Interviewer: The binder covers a patch of strands and an adjoining acidic loop on a DUF3592 domain-containing protein from Flavobacterium.

The target is: MTGVLYLMGLKSWNNRLKEIAFIKQDFGITKGIVTKKKTYKGHSVSLQYFVEGIFYEGKDGFDKKYQNDFEEGDSITIKYSRIKPELIINQFNTNY

The starting nanobody is: EVQLVESGGGLVQAGGSLRLSCVASGITISSHKMAWYRQPPGNERDWVATIYNGLEVYADSVKGRFTVSRDNAKNTLYLQMNSLEPEDTATYYCWDRSNKIWGQGTLVTVSS

Modelled complex:
Amino acid sequence: MTGVLYLMGLKSWNNRLKEIAFIKQDFGITKGIVTKKKTYKGHSVSLQYFVEGIFYEGKDGFDKKYQNDFEEGDSITIKYSRIKPELIINQFNTNY
Amino acid sequence: EVQLVESGGGLVQAGGSLRLSCVASGITISSHKMAWYRQPPGNERDWVATIYNGLEVYADSVKGRFTVSRDNAKNTLYLQMNSLEPEDTATYYCWDRSNKIWGQGTLVTVSS
Repeated sequence: MTGVLYLMGLKSWNNRLKEIAFIKQDFGITKGIVTKKKTYKGHSVSLQYFVEGIFYEGKDGFDKKYQNDFEEGDSITIKYSRIKPELIINQFNTNY
Repeated sequence: EVQLVESGGGLVQAGGSLRLSCVASGITISSHKMAWYRQPPGNERDWVATIYNGLEVYADSVKGRFTVSRDNAKNTLYLQMNSLEPEDTATYYCWDRSNKIWGQGTLVTVSS
């Protein structure tokens, strides 16, 4: 059981690294509204935003040192993939 | 003593309307960043709307149906909820971000 959970975590992290590399190849920049911030068992943020008039929802992590710098309802800067705009990196995810 | 007291919750049929009030005492909220949150039964507390300096921001799920406002003379924050759906059933909380104070909540139940 423990080894399976470790491998599942490692696979999820590797998939996220591929997504980030994908975004960095061809991205736009916009503002997203924070809809949910989670600091329990990880650091994640959910956002709503528009790209060329089309509504999207996206999710990303953030560096824990910024956990008190924003809350739901705030507008924050995101990079989104021009190919797959639901893939995003927000301004508080600085470890990439 | 500083407190926020919500009222106006109750049972309403789908398609109906309710207006929630949040009365502040011990502080003046006219310049504060104020918000409404809701907690559906058995779920986490979700952001609904924020008002600050004439700007109103809404979660997409309530945009066009809900309106946040305030009456500075009454030191009161409002949430007008129209076209209610069963998915709007929750305990609704007032949040003062400037003072980091929650109200006690008011229950809204929307029946189908």

What holds them together?

Designer: Every structure and effect on binding here is a prediction, at best a reasonable guess, and none is measured. Numbering is sequential along each chain, with no antibody scheme.

On the target's loop, E71 meets the binder's W95 and R97, and E72 meets its Y37. Nearby target D74 pairs with binder K33 and R97. On the strands, binder W47 lies over I33 and T35, binder E44 and D46 pair with K36, and binder Y58 and D60 make backbone hydrogen bonds with Q48.

Interviewer: What does A59V/R97S do to this nanobody?

Designer: It is predicted to strengthen binding. In CDR2, valine only grazes target T35 and Q48, where alanine grazed Q48. In CDR3, R97's salt bridges give way to a serine hydrogen bond with target E71. Binder W95 loses its bond to E71, while binder K100 gains a salt bridge there, perhaps because serine leaves it room. Neither mutation can take sole credit, and both enter the running best.

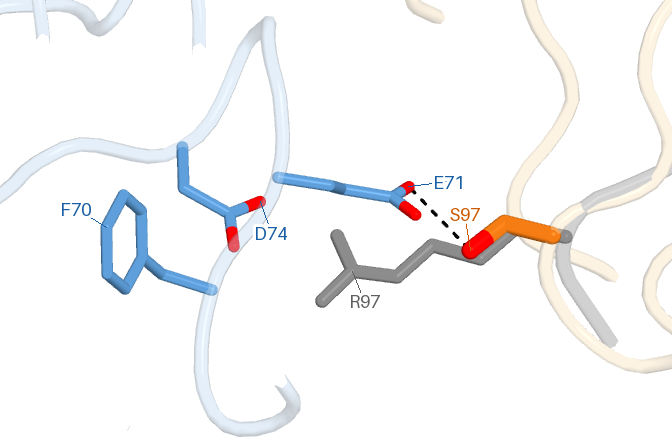
R97S beside target F70, E71 and D74, with the old side chain gray, the new one orange and target residues blue. Dashes in these pictures mark polar contacts in a single prediction; the text counts only contacts that most of the models share.

Interviewer: How does T50S/Y58E compare with that?

Designer: Predicted affinity falls sharply, and the binder has no reliable placement. Its T50 sat lightly against target E72 and G73, and Y58 bonded to Q48 through the backbone. Losing a methyl group and an aromatic ring may unsettle this face, but there are no new contacts to inspect.

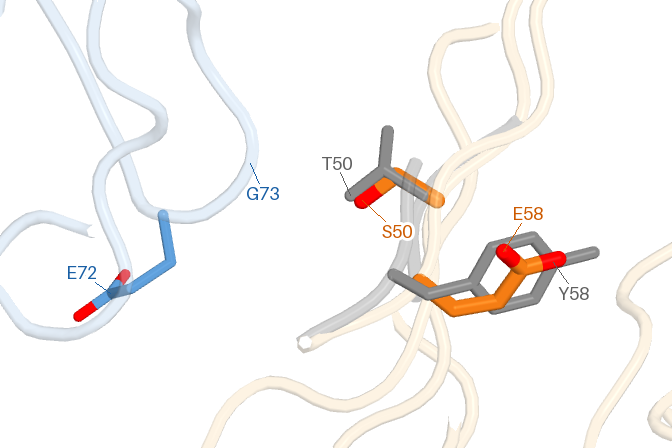
T50S/Y58E laid onto the earlier pose, near target E72 and G73.

Interviewer: And V59P/K100I?

Designer: The modelled interface deteriorates badly, leaving no trustworthy pose. Isoleucine cannot replace K100's salt bridge to target E71, and proline restricts the backbone between binder Y58 and D60, which both bond to target Q48. Either could be responsible.

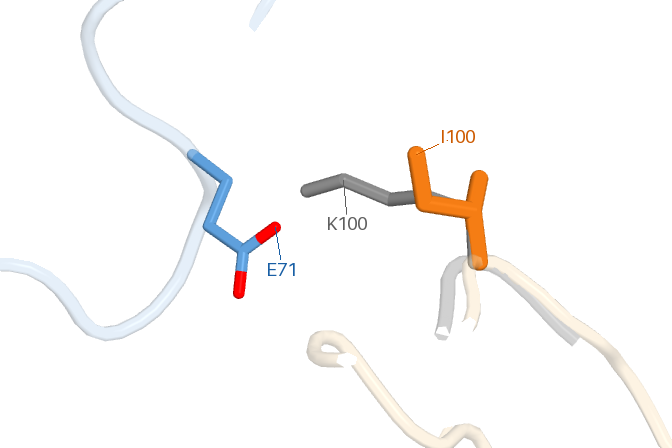
K100I laid onto the earlier pose, beside target E71.

Interviewer: What about T50G/S97R?

Designer: This variant is predicted to weaken binding greatly. Glycine makes no stable contact, though binder Y52 now reaches target E72 and G73. The restored arginine rests on E71 and pairs with D74, but the binder's K33–D74 and K100–E71 salt bridges disappear. Arginine may compete with the lysines for these acids.

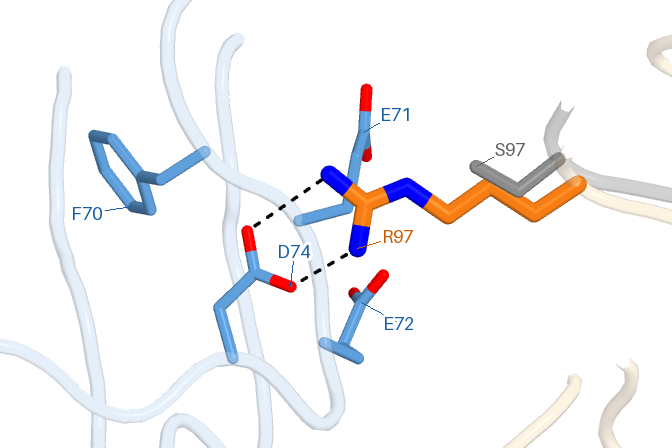
S97R among target F70, E71, E72 and D74.

Interviewer: What happens with K33Q/V59A?

Designer: Predicted affinity drops steeply, and the pose becomes uncertain. In the running best, K33 in CDR1 bridges to both target E71 and D74, and neutral glutamine cannot form salt bridges. The starting design docked with A59, so I suspect the lost charge more.

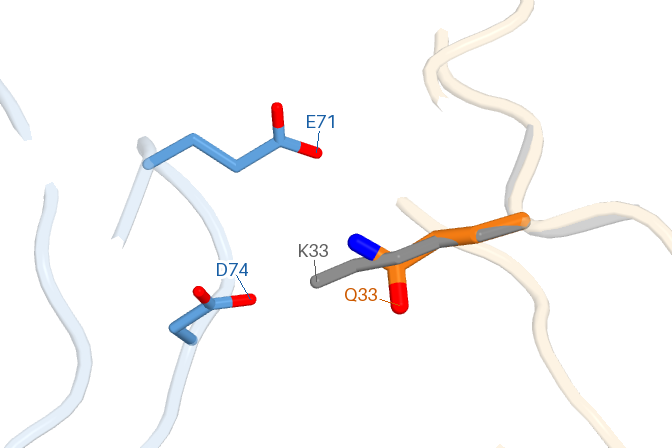
K33Q laid onto the earlier pose, facing target E71 and D74.

Interviewer: How does Y58F/V59D fare?

Designer: The modelled interface gets much worse. Phenylalanine keeps the backbone bond to target Q48, and aspartate brushes T35 and Q48 as valine did, so the contacts don't explain it. One possibility is that aspartate sheds water without finding a positive partner.

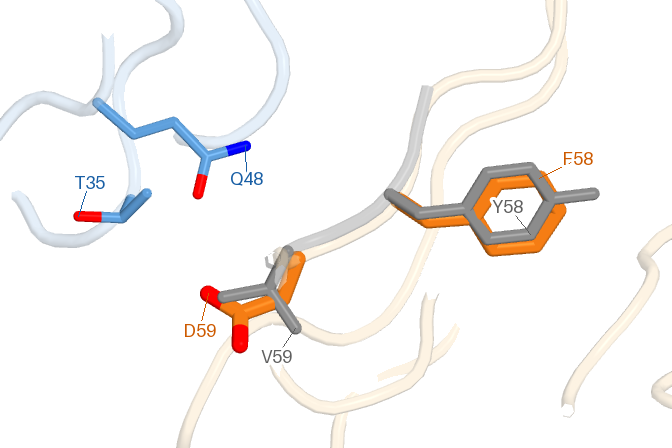
Y58F/V59D beside target T35 and Q48.

Interviewer: And the asparagine pair, V59N/S97N?

Designer: A large loss of affinity is predicted. N59 stays in slight contact with target T35 and Q48, while N97 only grazes E71, without serine's hydrogen bond. That missing bond could matter, as could replacing a nonpolar side chain with a polar one at 59.

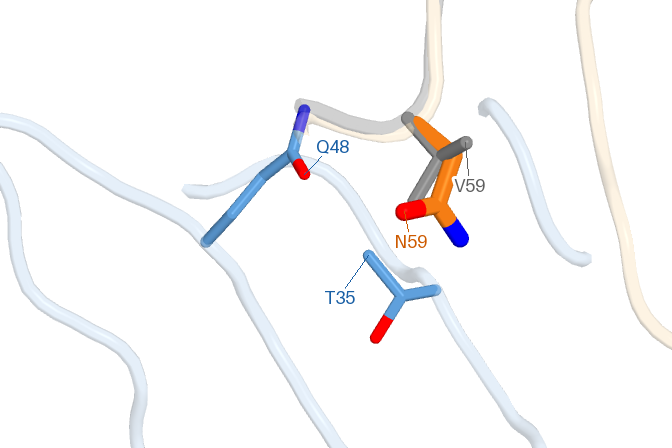
V59N next to target T35 and Q48.

Interviewer: What does K33E/V59A give?

Designer: It is predicted to weaken binding severely, and no dependable pose emerges. Glutamate puts a negative charge where lysine paired with target E71 and D74, so repulsion is plausible. Alanine also gives up some of valine's bulk.

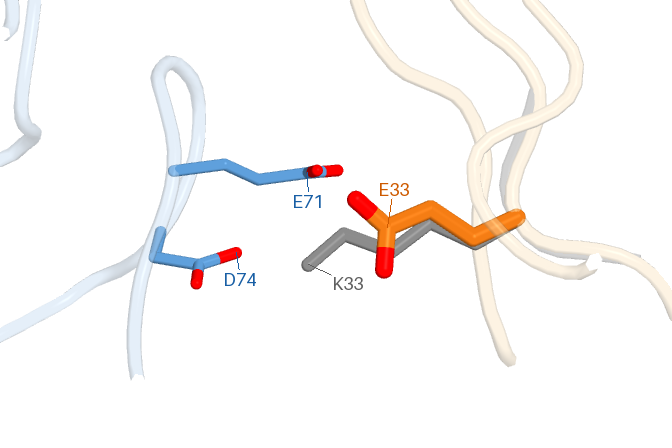
K33E laid onto the earlier pose, near target E71 and D74.

Interviewer: How about T50V/Y58R?

Designer: The modelled interface deteriorates sharply, and the binder's position is unresolved. Valine keeps threonine's shape near target E72 and G73 but lacks its hydroxyl, while arginine replaces a ring with a flexible, charged chain. The light or backbone-only contacts these positions had offer little explanation.

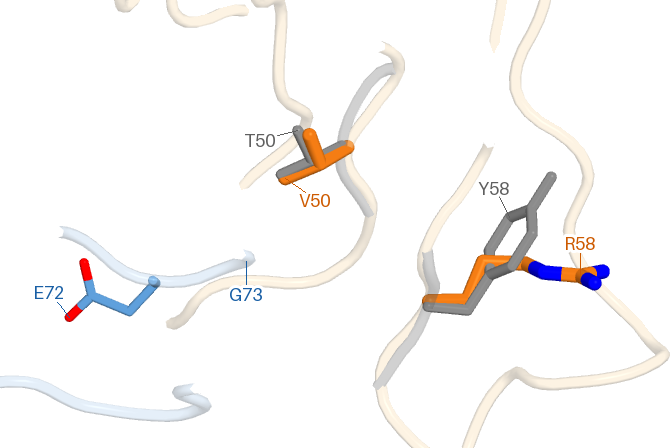
T50V/Y58R laid onto the earlier pose, with target E72 and G73.

Interviewer: What comes of T50N/V59Q?

Designer: Predicted affinity falls a long way. N50 still skims target G73 but no longer E72, and Q59 skims T35 and Q48 as before. Such small contact changes don't account for the result, although glutamine again makes position 59 polar.

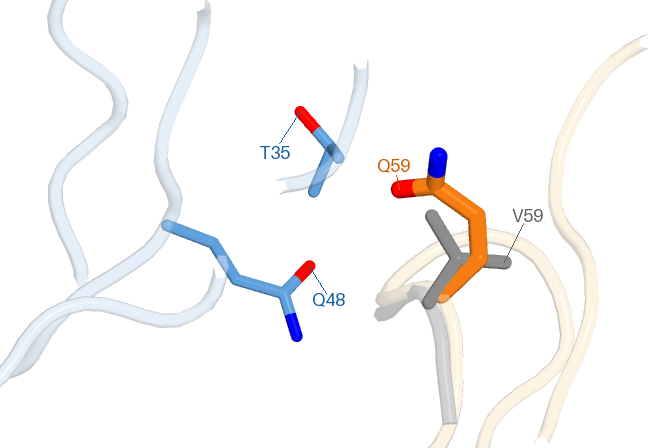
V59Q alongside target T35 and Q48.

Interviewer: Suppose the mutations are K33E/S97R?

Designer: Binding is predicted to weaken markedly, and the nanobody docks differently. E33 loses lysine's salt bridges, sits close to the like charge of target D74 and hydrogen-bonds to S75. R97 trades serine's bond with E71 for contacts with D74 and S75. Moving the positive charge to CDR3 apparently cannot preserve the original arrangement.

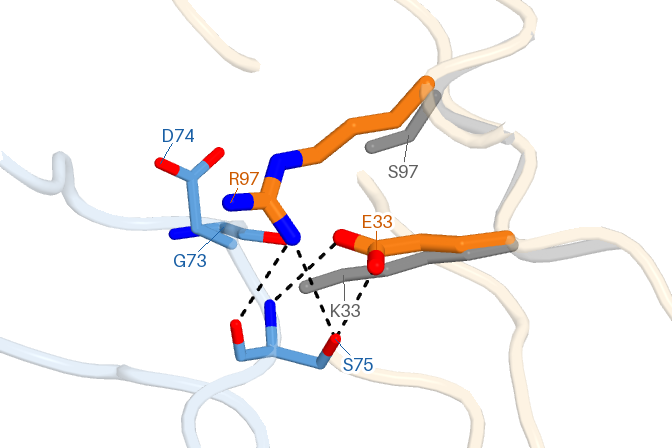
K33E/S97R near target G73, D74 and S75, with the old binder laid onto the new pose.

Interviewer: And K33Y/V59A?

Designer: Here the modelled interface suffers heavily, with no convincing placement. Tyrosine offers a ring and a hydroxyl, but no positive charge for target E71 and D74. As with the glutamine variant, the accompanying V59A prevents a clean verdict on position 33.

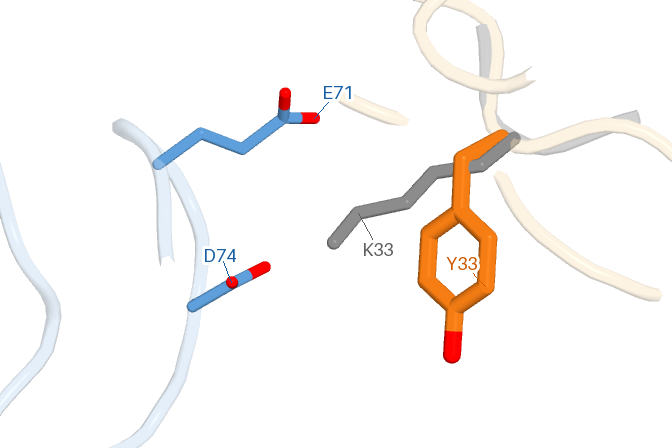
K33Y laid onto the earlier pose, beside target E71 and D74.

Interviewer: What is the effect of K33H/W95K?

Designer: Predicted affinity is far lower, and the pose shifts. K95 forms salt bridges with target E71 and D74, where tryptophan only brushed E71. H33, which is usually neutral, instead lies against target K31 and S75 and hydrogen-bonds to S75. The acids still have a lysine partner, which suggests that where the charge comes from matters.

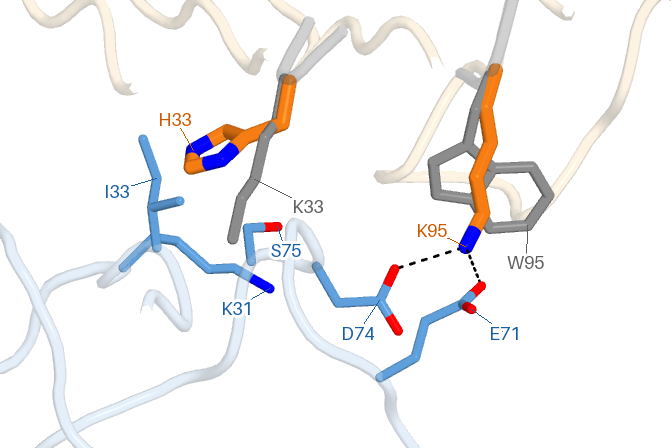
K33H/W95K with target K31, I33, E71, D74 and S75, the old binder laid onto the new pose.

Interviewer: Where does Y58D/S97R land?

Designer: It is predicted to weaken binding, though less drastically. D58 keeps the backbone bond to target Q48. Arginine pairs with E71 and D74, binder W95 regains its bond to E71, and binder K100 loses its salt bridge. This resembles the starting network and fits competition between R97 and K100, but the lost tyrosine may contribute too.

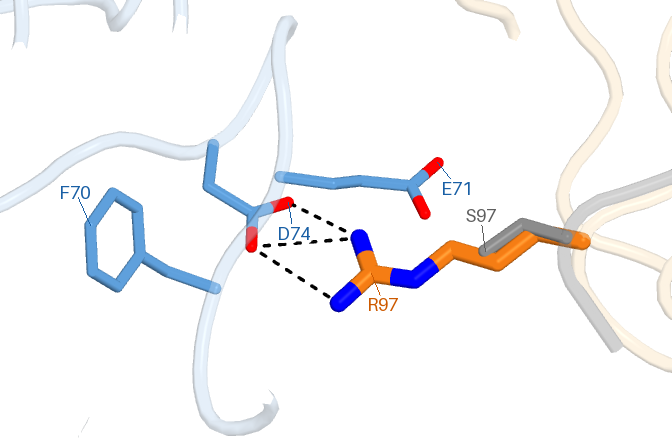
S97R near target F70, E71 and D74.

Interviewer: What about V57R/V59L?

Designer: The modelled interface improves. In the running best, V57 only grazes target G73, whereas arginine lies against target I33 and hydrogen-bonds to the G73 backbone. Its long hydrocarbon stem and polar tip suit those neighbors. Leucine turns valine's light touch into real packing against target T35. Both plausibly help, and both are carried into the new running best.

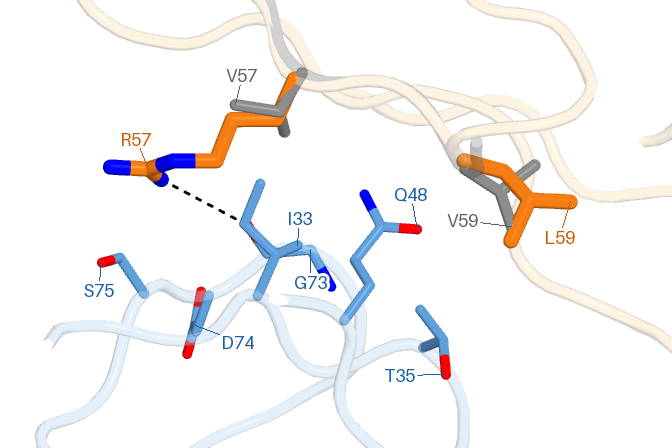
V57R/V59L with target I33, T35, Q48, G73, D74 and S75.

Interviewer: From there, what does R57Y/Y58K do?

Designer: Predicted affinity falls substantially. Tyrosine still rests on target I33 but lacks arginine's bond to G73, while K58 retains the backbone bond to Q48. Farther away, binder K33 loses its salt bridge to E71. Packing at 57 may not be enough, though the change at 58 clouds that reading.

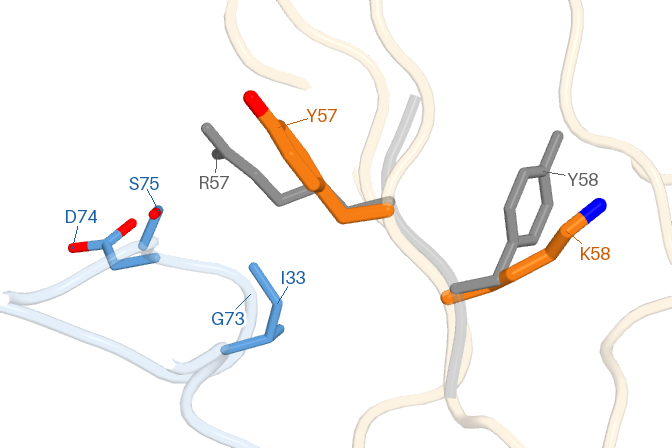
R57Y/Y58K near target I33, G73, D74 and S75.

Interviewer: And T50V/L59P?

Designer: The pair is predicted to weaken binding greatly, with no credible pose. Proline removes the leucine that lay against target T35 and may distort the neighboring backbone. Valine removes the hydroxyl near target E72 and G73. Each mutation has appeared before in a variant without a clear pose, but never alone.

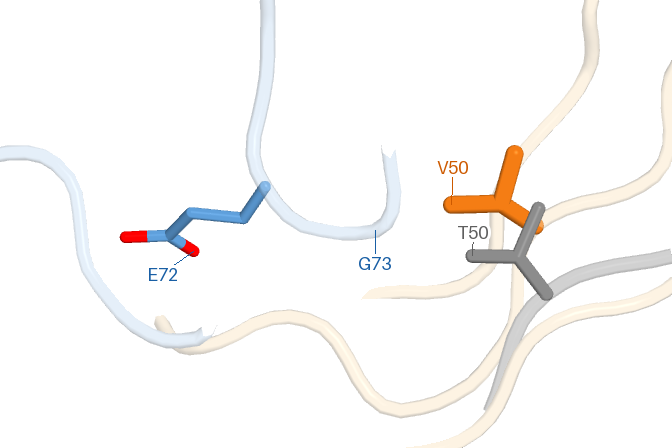
T50V beside target E72 and G73.

Interviewer: How does Y58K/K100Q turn out?

Designer: The modelled interface deteriorates considerably. K58 again keeps the backbone bond to target Q48, but Q100 merely brushes E71, where lysine made a salt bridge. That is the visible loss, although Y58K may carry its own cost.

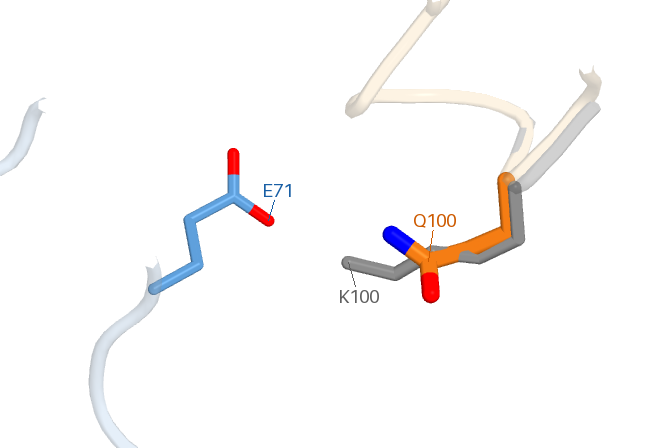
Binder mutation K100Q next to target E71.

Interviewer: Which design is best overall?

Designer: The one carrying V57R/A59L/R97S relative to the start. Its predicted binding is far stronger, and its interface is modelled with confidence.

Its sequence is: EVQLVESGGGLVQAGGSLRLSCVASGITISSHKMAWYRQPPGNERDWVATIYNGLERYLDSVKGRFTVSRDNAKNTLYLQMNSLEPEDTATYYCWDSSNKIWGQGTLVTVSS

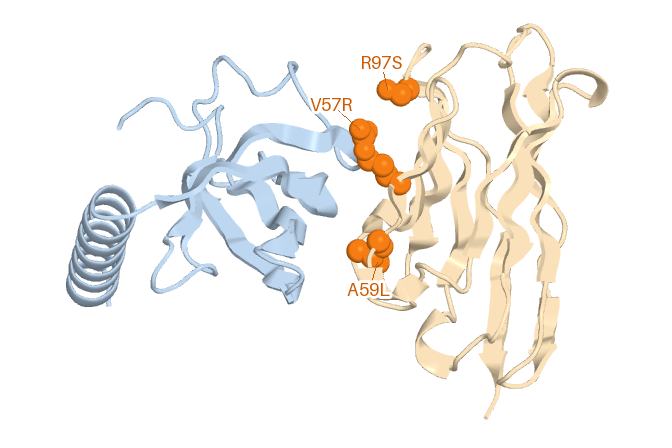
The whole final complex, with the target pale blue, the binder pale orange and the side chains that differ from the start as orange spheres.

Interviewer: So what does this target want from a binder?

Designer: The predictions favor well-placed positive charge at its acidic patch: binder K33 reaching E71 and D74, and K100 reaching E71, with a small hydrogen-bonding serine at 97. They also favor arginine at 57, spanning target I33 and G73, and nonpolar leucine at 59 against target T35.

The framework supplies much of the rest, though no variant tests it. Binder W47 covers target I33, T35, E72 and G73, and Y37 bonds to E72. Binder E44, D46 and the R45 backbone hold target K36, while D60 meets Q48 and F55.

The predictions argue against removing either lysine's charge, restoring arginine at 97, or putting proline or a polar residue at 59. They also favor keeping binder T50 and Y58, whose modest contacts don't explain why every variant replacing them fares worse. Since all the mutations come in pairs, each of these preferences remains an inference.